Mutating an antibody Fv against a thioredoxin family protein

The target is a thioredoxin family protein from Eubacteriales. Its site consists mostly of loops, with a run of tyrosines flanked by charged residues.

Target sequence: MGKTCVKIFKLTYCGYCRRALQYVDELRAENPEFDALNIELVDEREQAEEARKHDYYYVPTFYVDDKKIHEGAVTREQVEEILRRACEKGNKKA

Starting Fv: VH: EVKLLESGPGLVQPSQTLSLTCTVSGFSLTDFHVSWVRQPPGKGLEWIAAILRFGKKKYNSALKSRLSINRDTSKSQVFLKMNSLQTEDTAIYFCTREEMGEGLDYWGPGTMVTVSS VL: DIQMTQSPPSLSASLGDKVTITCQASQDIRKYLAWYQQKPGKAPRQLIRYASTLALGTPSRFSGSGSGRDFSFSISNVASEDIASYYCLQYRGDRTFGAGTKLEIK

Backbone model:
Amino acid sequence: MGKTCVKIFKLTYCGYCRRALQYVDELRAENPEFDALNIELVDEREQAEEARKHDYYYVPTFYVDDKKIHEGAVTREQVEEILRRACEKGNKKA
Amino acid sequence: EVKLLESGPGLVQPSQTLSLTCTVSGFSLTDFHVSWVRQPPGKGLEWIAAILRFGKKKYNSALKSRLSINRDTSKSQVFLKMNSLQTEDTAIYFCTREEMGEGLDYWGPGTMVTVSS
Amino acid sequence: DIQMTQSPPSLSASLGDKVTITCQASQDIRKYLAWYQQKPGKAPRQLIRYASTLALGTPSRFSGSGSGRDFSFSISNVASEDIASYYCLQYRGDRTFGAGTKLEIK
């Protein structure tokens, strides 16, 4: 059984990234199905080798199973949509 | 003070390889993306390549097979190579900086490259 | 690749006029669009980023608007120093410029 992996590229002192990660935390606390997602954070500076394997320009950037879903600033509603898409892909795999 | 300065050969012959250098000051190459943009005489701007602050390399898909971008962060230099030059590659070549989310904000003065036999 | 269709290719205006230039993207670019001014013999200068945000030092008579696929750039109270070519740039994907608009003063 493969869980869908959500990968979020970020920088520690990026305000857009901090806001996006806050939305992720809030949505996972409110929705048990989101809490089950495998969410991996990749710091663009500390993990530059991993970051260079991906086709993006700006942080934050969201990938679901190696597909870029969103790049740049996000709203809470956009993060919710991304997480719901990830859950839908996980259900198909399961 | 942010500055970018291009240097190159001026005149080259068809089939040769172009080598350009962009020397930057006032910022670190690990903090900003750097792009190359060219402009044939009397024509518009064409983005051709970038090296991102984390080292990812990007190329214009139409030119990708002929391009190579590299950098030396300790020398504040970005390098562009273009092989198999043709007369259509005659242009002013600019290097330019990109801050995250802002597009191309600072530009060098450009260097003219003429491809002629 | 994302293609940018810029209109018109040239404009002629009188001093004090308001002029408008448009760019249309082949796909949704949200607000990742910038506008550049290029005077003869010079490098381009960024006037507007993120569709509507004035770059530092851009006079307030310049403005931009739009999102998604359709974008506009306007100059109110056109002055002689505005003689230039103007380009849009999309930067959601691999960067592409519009073909440019040459502004002349009659």

Numbering is sequential along each chain. Residues marked heavy or light belong to the binder, and all others to the target. Each candidate is made from the parent sequence, the best design so far. All structures and outcomes here are predictions from a structural model, unverified by measurement.

1. Problem: Does M to D at heavy position 100 impair binding to the target? Solution: No, it improves predicted binding and enters the parent sequence. In CDR-H3, methionine lies against target Y58 and V59, while aspartate keeps only Y58. A shorter, polar side chain may suit this spot, but the contacts do not explain the gain.

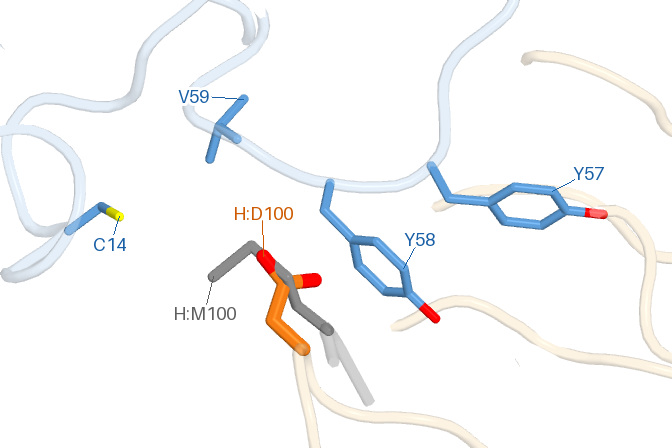
M to D at heavy position 100, with the old side chain gray, the new one orange, and target C14, Y57, Y58 and V59 blue. Dashes in these pictures mark polar contacts in a single prediction; some don't hold up in repeat predictions, and the text doesn't count them.

2. Problem: How does binding shift, if at all, with H to F at heavy position 33? Solution: Predicted binding hardly shifts, and the parent sequence stays. Phenylalanine cannot make this CDR-H1 histidine's hydrogen bond to the target Y57 backbone, and only grazes Y57 and Y58. Heavy D31 loses its salt bridge to target R45, while heavy K56 gains a hydrogen bond to the A51 backbone, so losses and gains may cancel.

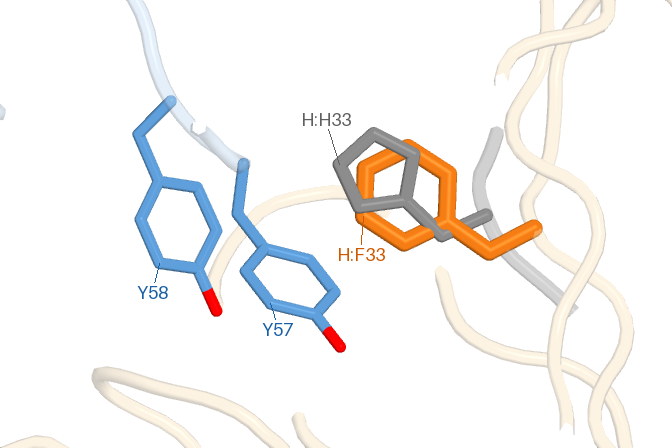
H to F at heavy position 33, beside target Y57 and Y58.

3. Problem: Is F to L at heavy position 54 better, worse, or the same as the parent sequence? Solution: Worse, by prediction, so it is set aside. Leucine keeps this CDR-H2 residue's contacts with target E44, A51 and R52 but no longer reaches Y56. Heavy K56 also stops resting against R52. Reduced packing may explain the loss in this background.

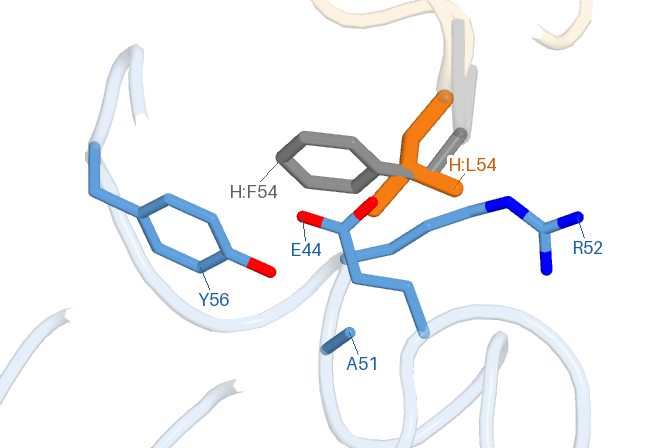
F to L at heavy position 54, among target E44, A51, R52 and Y56.

4. Problem: Does L to F at heavy position 52 favour or disfavour binding? Solution: It strongly disfavours modelled binding and is dropped. The CDR-H2 leucine rests against target Y57. The candidate cannot be placed reliably, so its contacts are unknown; the larger ring may fit poorly among its present neighbours.

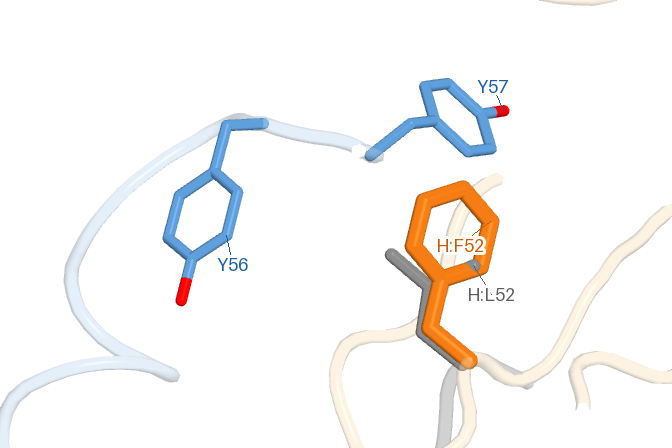
L to F at heavy position 52, overlaid on the parent's pose near target Y56 and Y57.

5. Problem: Could L to V at heavy position 52, F to I at heavy 54 and Y to M at light 91 give a tighter hold? Solution: No, a far looser hold is predicted. In the parent sequence, heavy L52 meets target Y57, heavy F54 covers the patch around A51, and the light Y91 backbone hydrogen-bonds to Y58. Beta-branched replacements may pack less well, but no dependable pose confirms this.

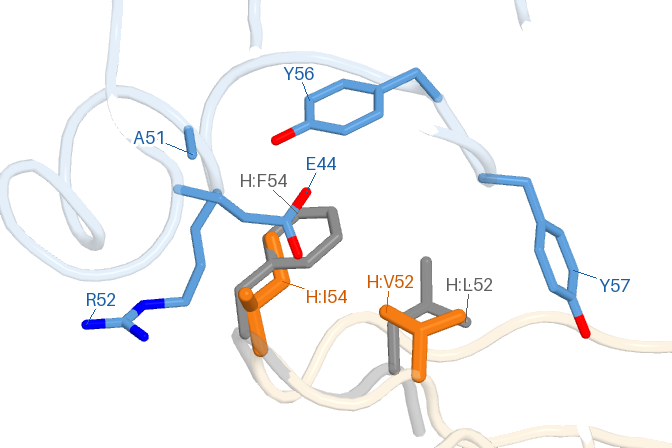
L to V at heavy 52 and F to I at heavy 54, near target A51, R52, Y56 and Y57.

6. Problem: Do G to A at heavy position 101, R to L at light 30 and Y to K at light 32 impair binding? Solution: Yes, predicted binding is severely impaired. Originally, heavy G101 grazes target Y58, light Y32 lies against it, and light R30 hydrogen-bonds to the E71 backbone. Leucine's side chain cannot donate that bond and lysine lacks a ring. Either could matter, but the new arrangement is uncertain.

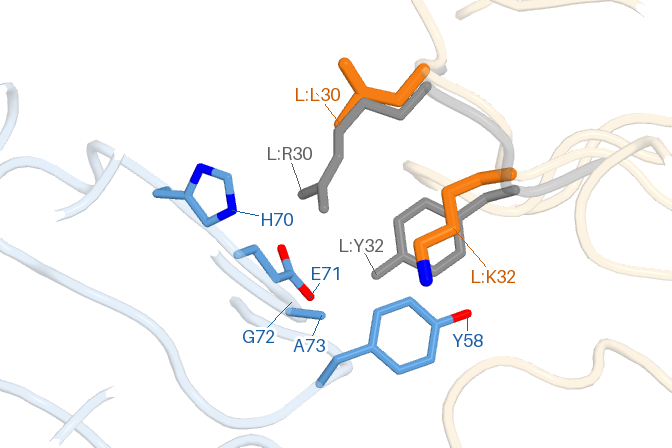
R to L at light 30 and Y to K at light 32, overlaid on the parent's pose near target Y58 and E71.

7. Problem: How does binding shift with L to F at heavy position 52, F to Q at heavy 54 and K to Y at heavy 56? Solution: It shifts sharply downward in the model. These mutations replace two hydrophobic contact residues and the lysine that hydrogen-bonds to the target R52 backbone. No trustworthy pose emerges. Heavy F52 alone already does badly in this parent, so the others' effects are unclear.

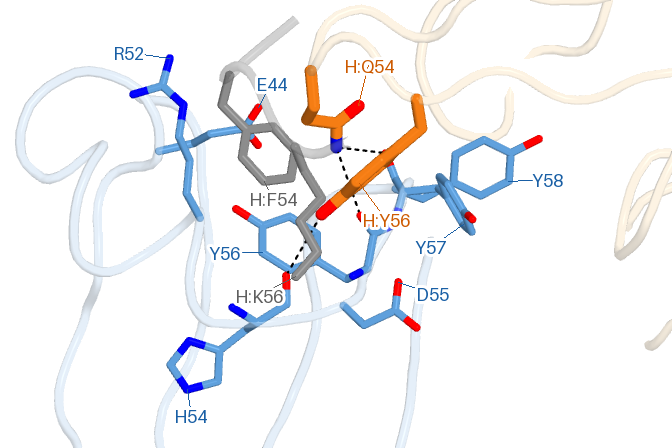
F to Q at heavy 54 and K to Y at heavy 56, near target E44, R52, Y56 and Y57.

8. Problem: Is the candidate with R to N at heavy position 53, F to W at heavy 54 and Y to T at light 32 better, worse, or the same? Solution: Far worse for predicted binding. Neutral asparagine cannot keep heavy R53's salt bridge to target E44, tryptophan may crowd the A51 patch, and threonine offers Y58 no ring. With the pose unresolved, these remain possibilities.

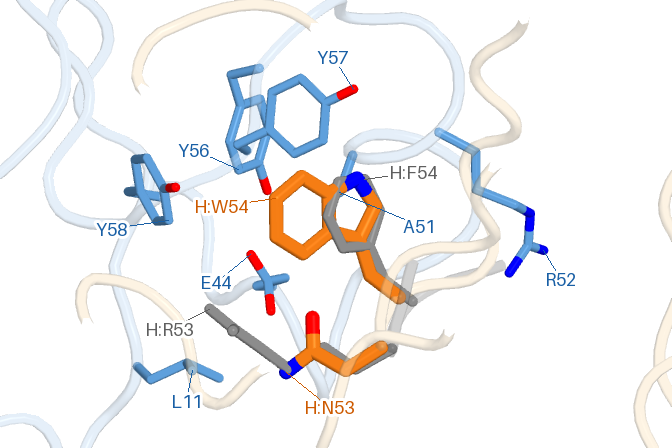
R to N at heavy 53 and F to W at heavy 54, overlaid on the parent's pose near target L11, E44 and R52.

9. Problem: Does D to G at light position 94 favour or disfavour binding? Solution: It greatly disfavours predicted binding. The CDR-L3 aspartate hydrogen-bonds to target Y57. Glycine removes that side chain and may loosen the loop, though the model cannot settle the new contacts.

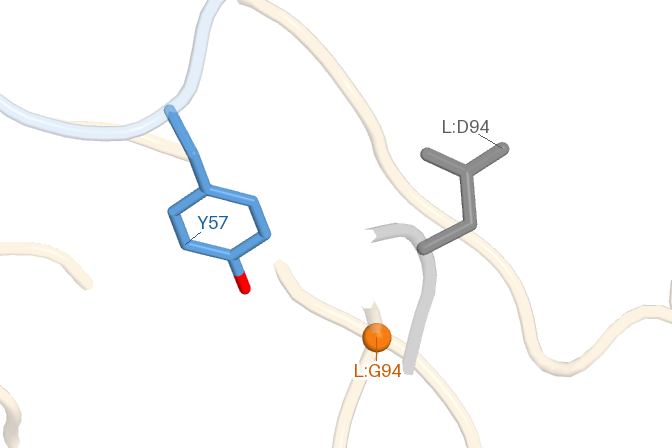
D to G at light position 94, beside target Y57.

10. Problem: Could Y to F at light position 32 give a tighter hold? Solution: No, the predicted hold stays similar, and the parent sequence is kept. Both rings sit against target Y58, suggesting that this CDR-L1 position does not need the hydroxyl.

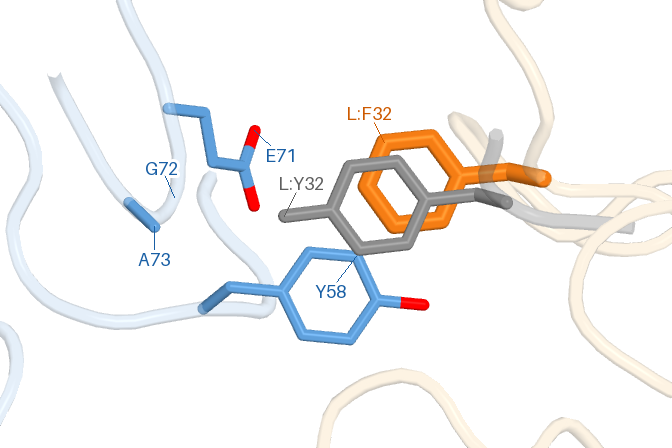
Y to F at light position 32, near target Y58, E71, G72 and A73.

11. Problem: Do F to M at heavy position 54, G to D at heavy 55 and D to S at heavy 100 impair binding? Solution: Yes, computed binding falls steeply. In the parent sequence, heavy F54 covers the A51 patch, heavy G55 brushes R52 and heavy D100 meets Y58. Replacing glycine could strain CDR-H2, but the pose is unreliable and no single mutation can be blamed.

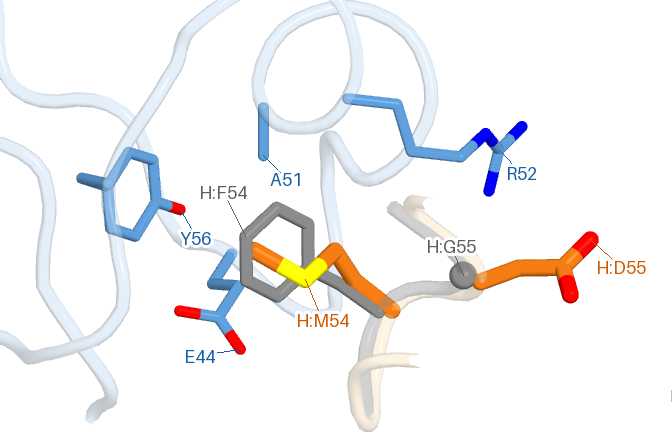
F to M at heavy 54 and G to D at heavy 55, near target E44, A51, R52 and Y56.

12. Problem: How does binding shift with D to F at heavy position 100, R to W at light 30 and D to V at light 94? Solution: It is predicted to shift far downward. Charged residues contacting target Y58, E71 and Y57, respectively, all become hydrophobic. Losing the light-chain hydrogen bonds is a plausible cause, although the new contacts cannot be assigned.

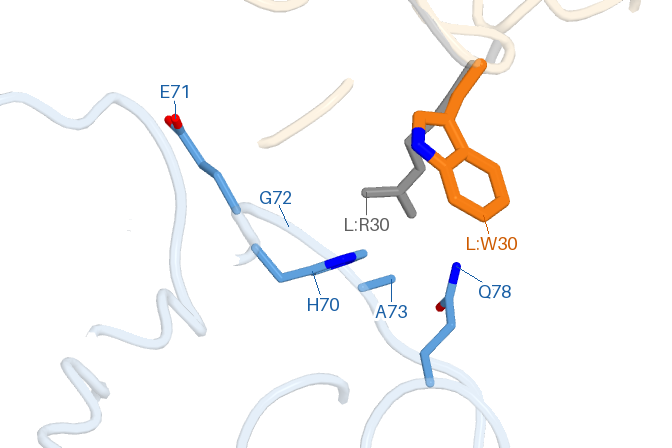
R to W at light 30, overlaid on the parent's pose near target H70, E71, G72 and A73.

13. Problem: Is the candidate with D to E at heavy position 100, Y to W at light 32 and R to I at light 92 better, worse, or the same? Solution: Worse in the model, so it is not kept. Heavy E100 and light W32 both retain contact with target Y58. The first adds a hydrogen bond to the V59 backbone, and the second reaches E71 and G72. Light I92 loses faint contacts with Y57 and Y58. These changes do not clearly explain the decline.

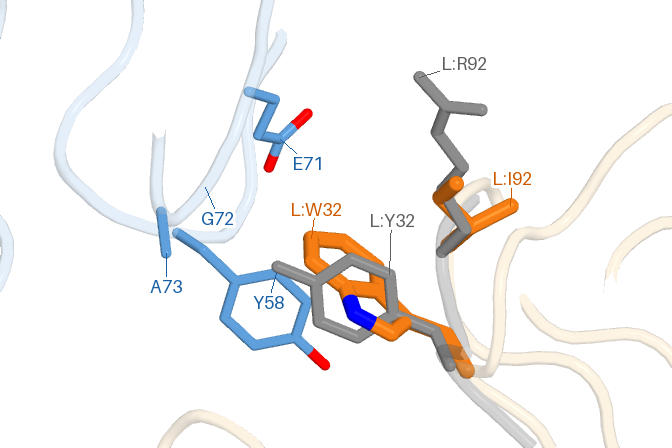
Y to W at light 32 and R to I at light 92, near target Y58, E71 and G72.

14. Problem: Do G to Q at heavy position 101, L to I at heavy 104 and Y to F at light 32 favour or disfavour binding? Solution: They favour predicted binding, and all enter the parent sequence. Where glycine only grazes target Y58, glutamine lies against Y16, Y58 and G72, and hydrogen-bonds to the V59 and A73 backbones, a role suited to its amide. Heavy I104 makes no lasting target contact, light F32 stays against Y58, and heavy E98 loses its bond to Y58. The contacts point toward glutamine, but it is not tested alone.

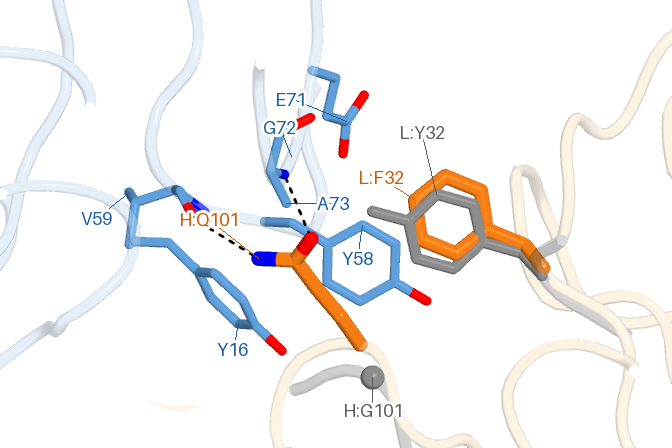
G to Q at heavy 101 and Y to F at light 32, near target Y16, Y58, V59 and A73.

15. Problem: Could H to F at heavy position 33, L to F at heavy 52 and F to L at heavy 54 give a tighter hold? Solution: Yes, a tighter hold is predicted, and all are kept. Heavy F33 trades a hydrogen bond to the target Y57 backbone for packing against Y58. Heavy F52 stays against Y57, while heavy L54 keeps E44, A51 and R52 but releases Y56. Heavy R53 now bonds to the Y57 backbone, and heavy K58 loses its salt bridge to D55. Singly, in the earlier parent, these mutations are neutral or harmful. Perhaps the smaller heavy L54 accommodates the new rings, or the updated parent helps.

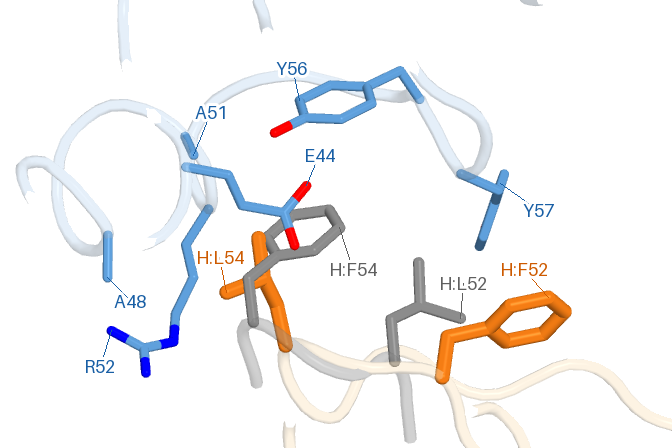
L to F at heavy 52 and F to L at heavy 54, near target E44, A51, R52 and Y57.

Candidate 15 is the best overall. It is predicted to bind far better than the starting Fv, with moderate confidence in its interface.

Final Fv: VH: EVKLLESGPGLVQPSQTLSLTCTVSGFSLTDFFVSWVRQPPGKGLEWIAAIFRLGKKKYNSALKSRLSINRDTSKSQVFLKMNSLQTEDTAIYFCTREEDQEGIDYWGPGTMVTVSS VL: DIQMTQSPPSLSASLGDKVTITCQASQDIRKFLAWYQQKPGKAPRQLIRYASTLALGTPSRFSGSGSGRDFSFSISNVASEDIASYYCLQYRGDRTFGAGTKLEIK

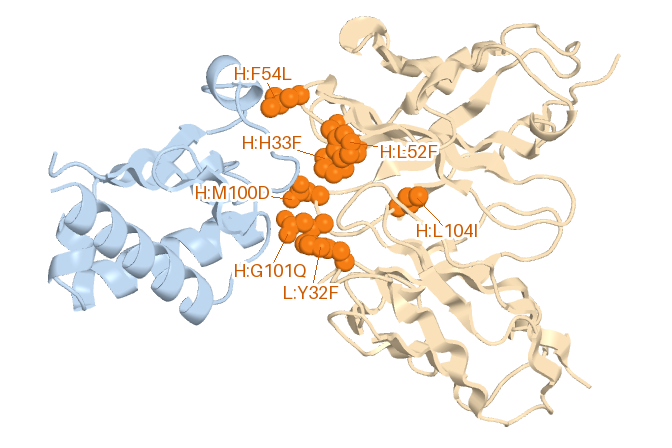
The final complex, with the target pale blue, the binder pale orange and side chains that differ from the start as orange spheres.

The predictions favour a binder that surrounds target Y57 and Y58 with rings, at heavy 33, heavy 52 and light 32. Beside them, they favour a short acidic residue at heavy 100 and an amide reaching the target backbone at heavy 101. Heavy 54 supplies hydrophobic packing, heavy D31 and R53 pair with target R45 and E44, and light R30 donates hydrogen bonds around E71. The predictions argue against glycine at light 94 and against replacing several charged contacts with hydrophobic ones. Heavy F52 and L54 are best avoided as lone changes: they are favoured only together, alongside heavy F33 and in the background containing heavy Q101.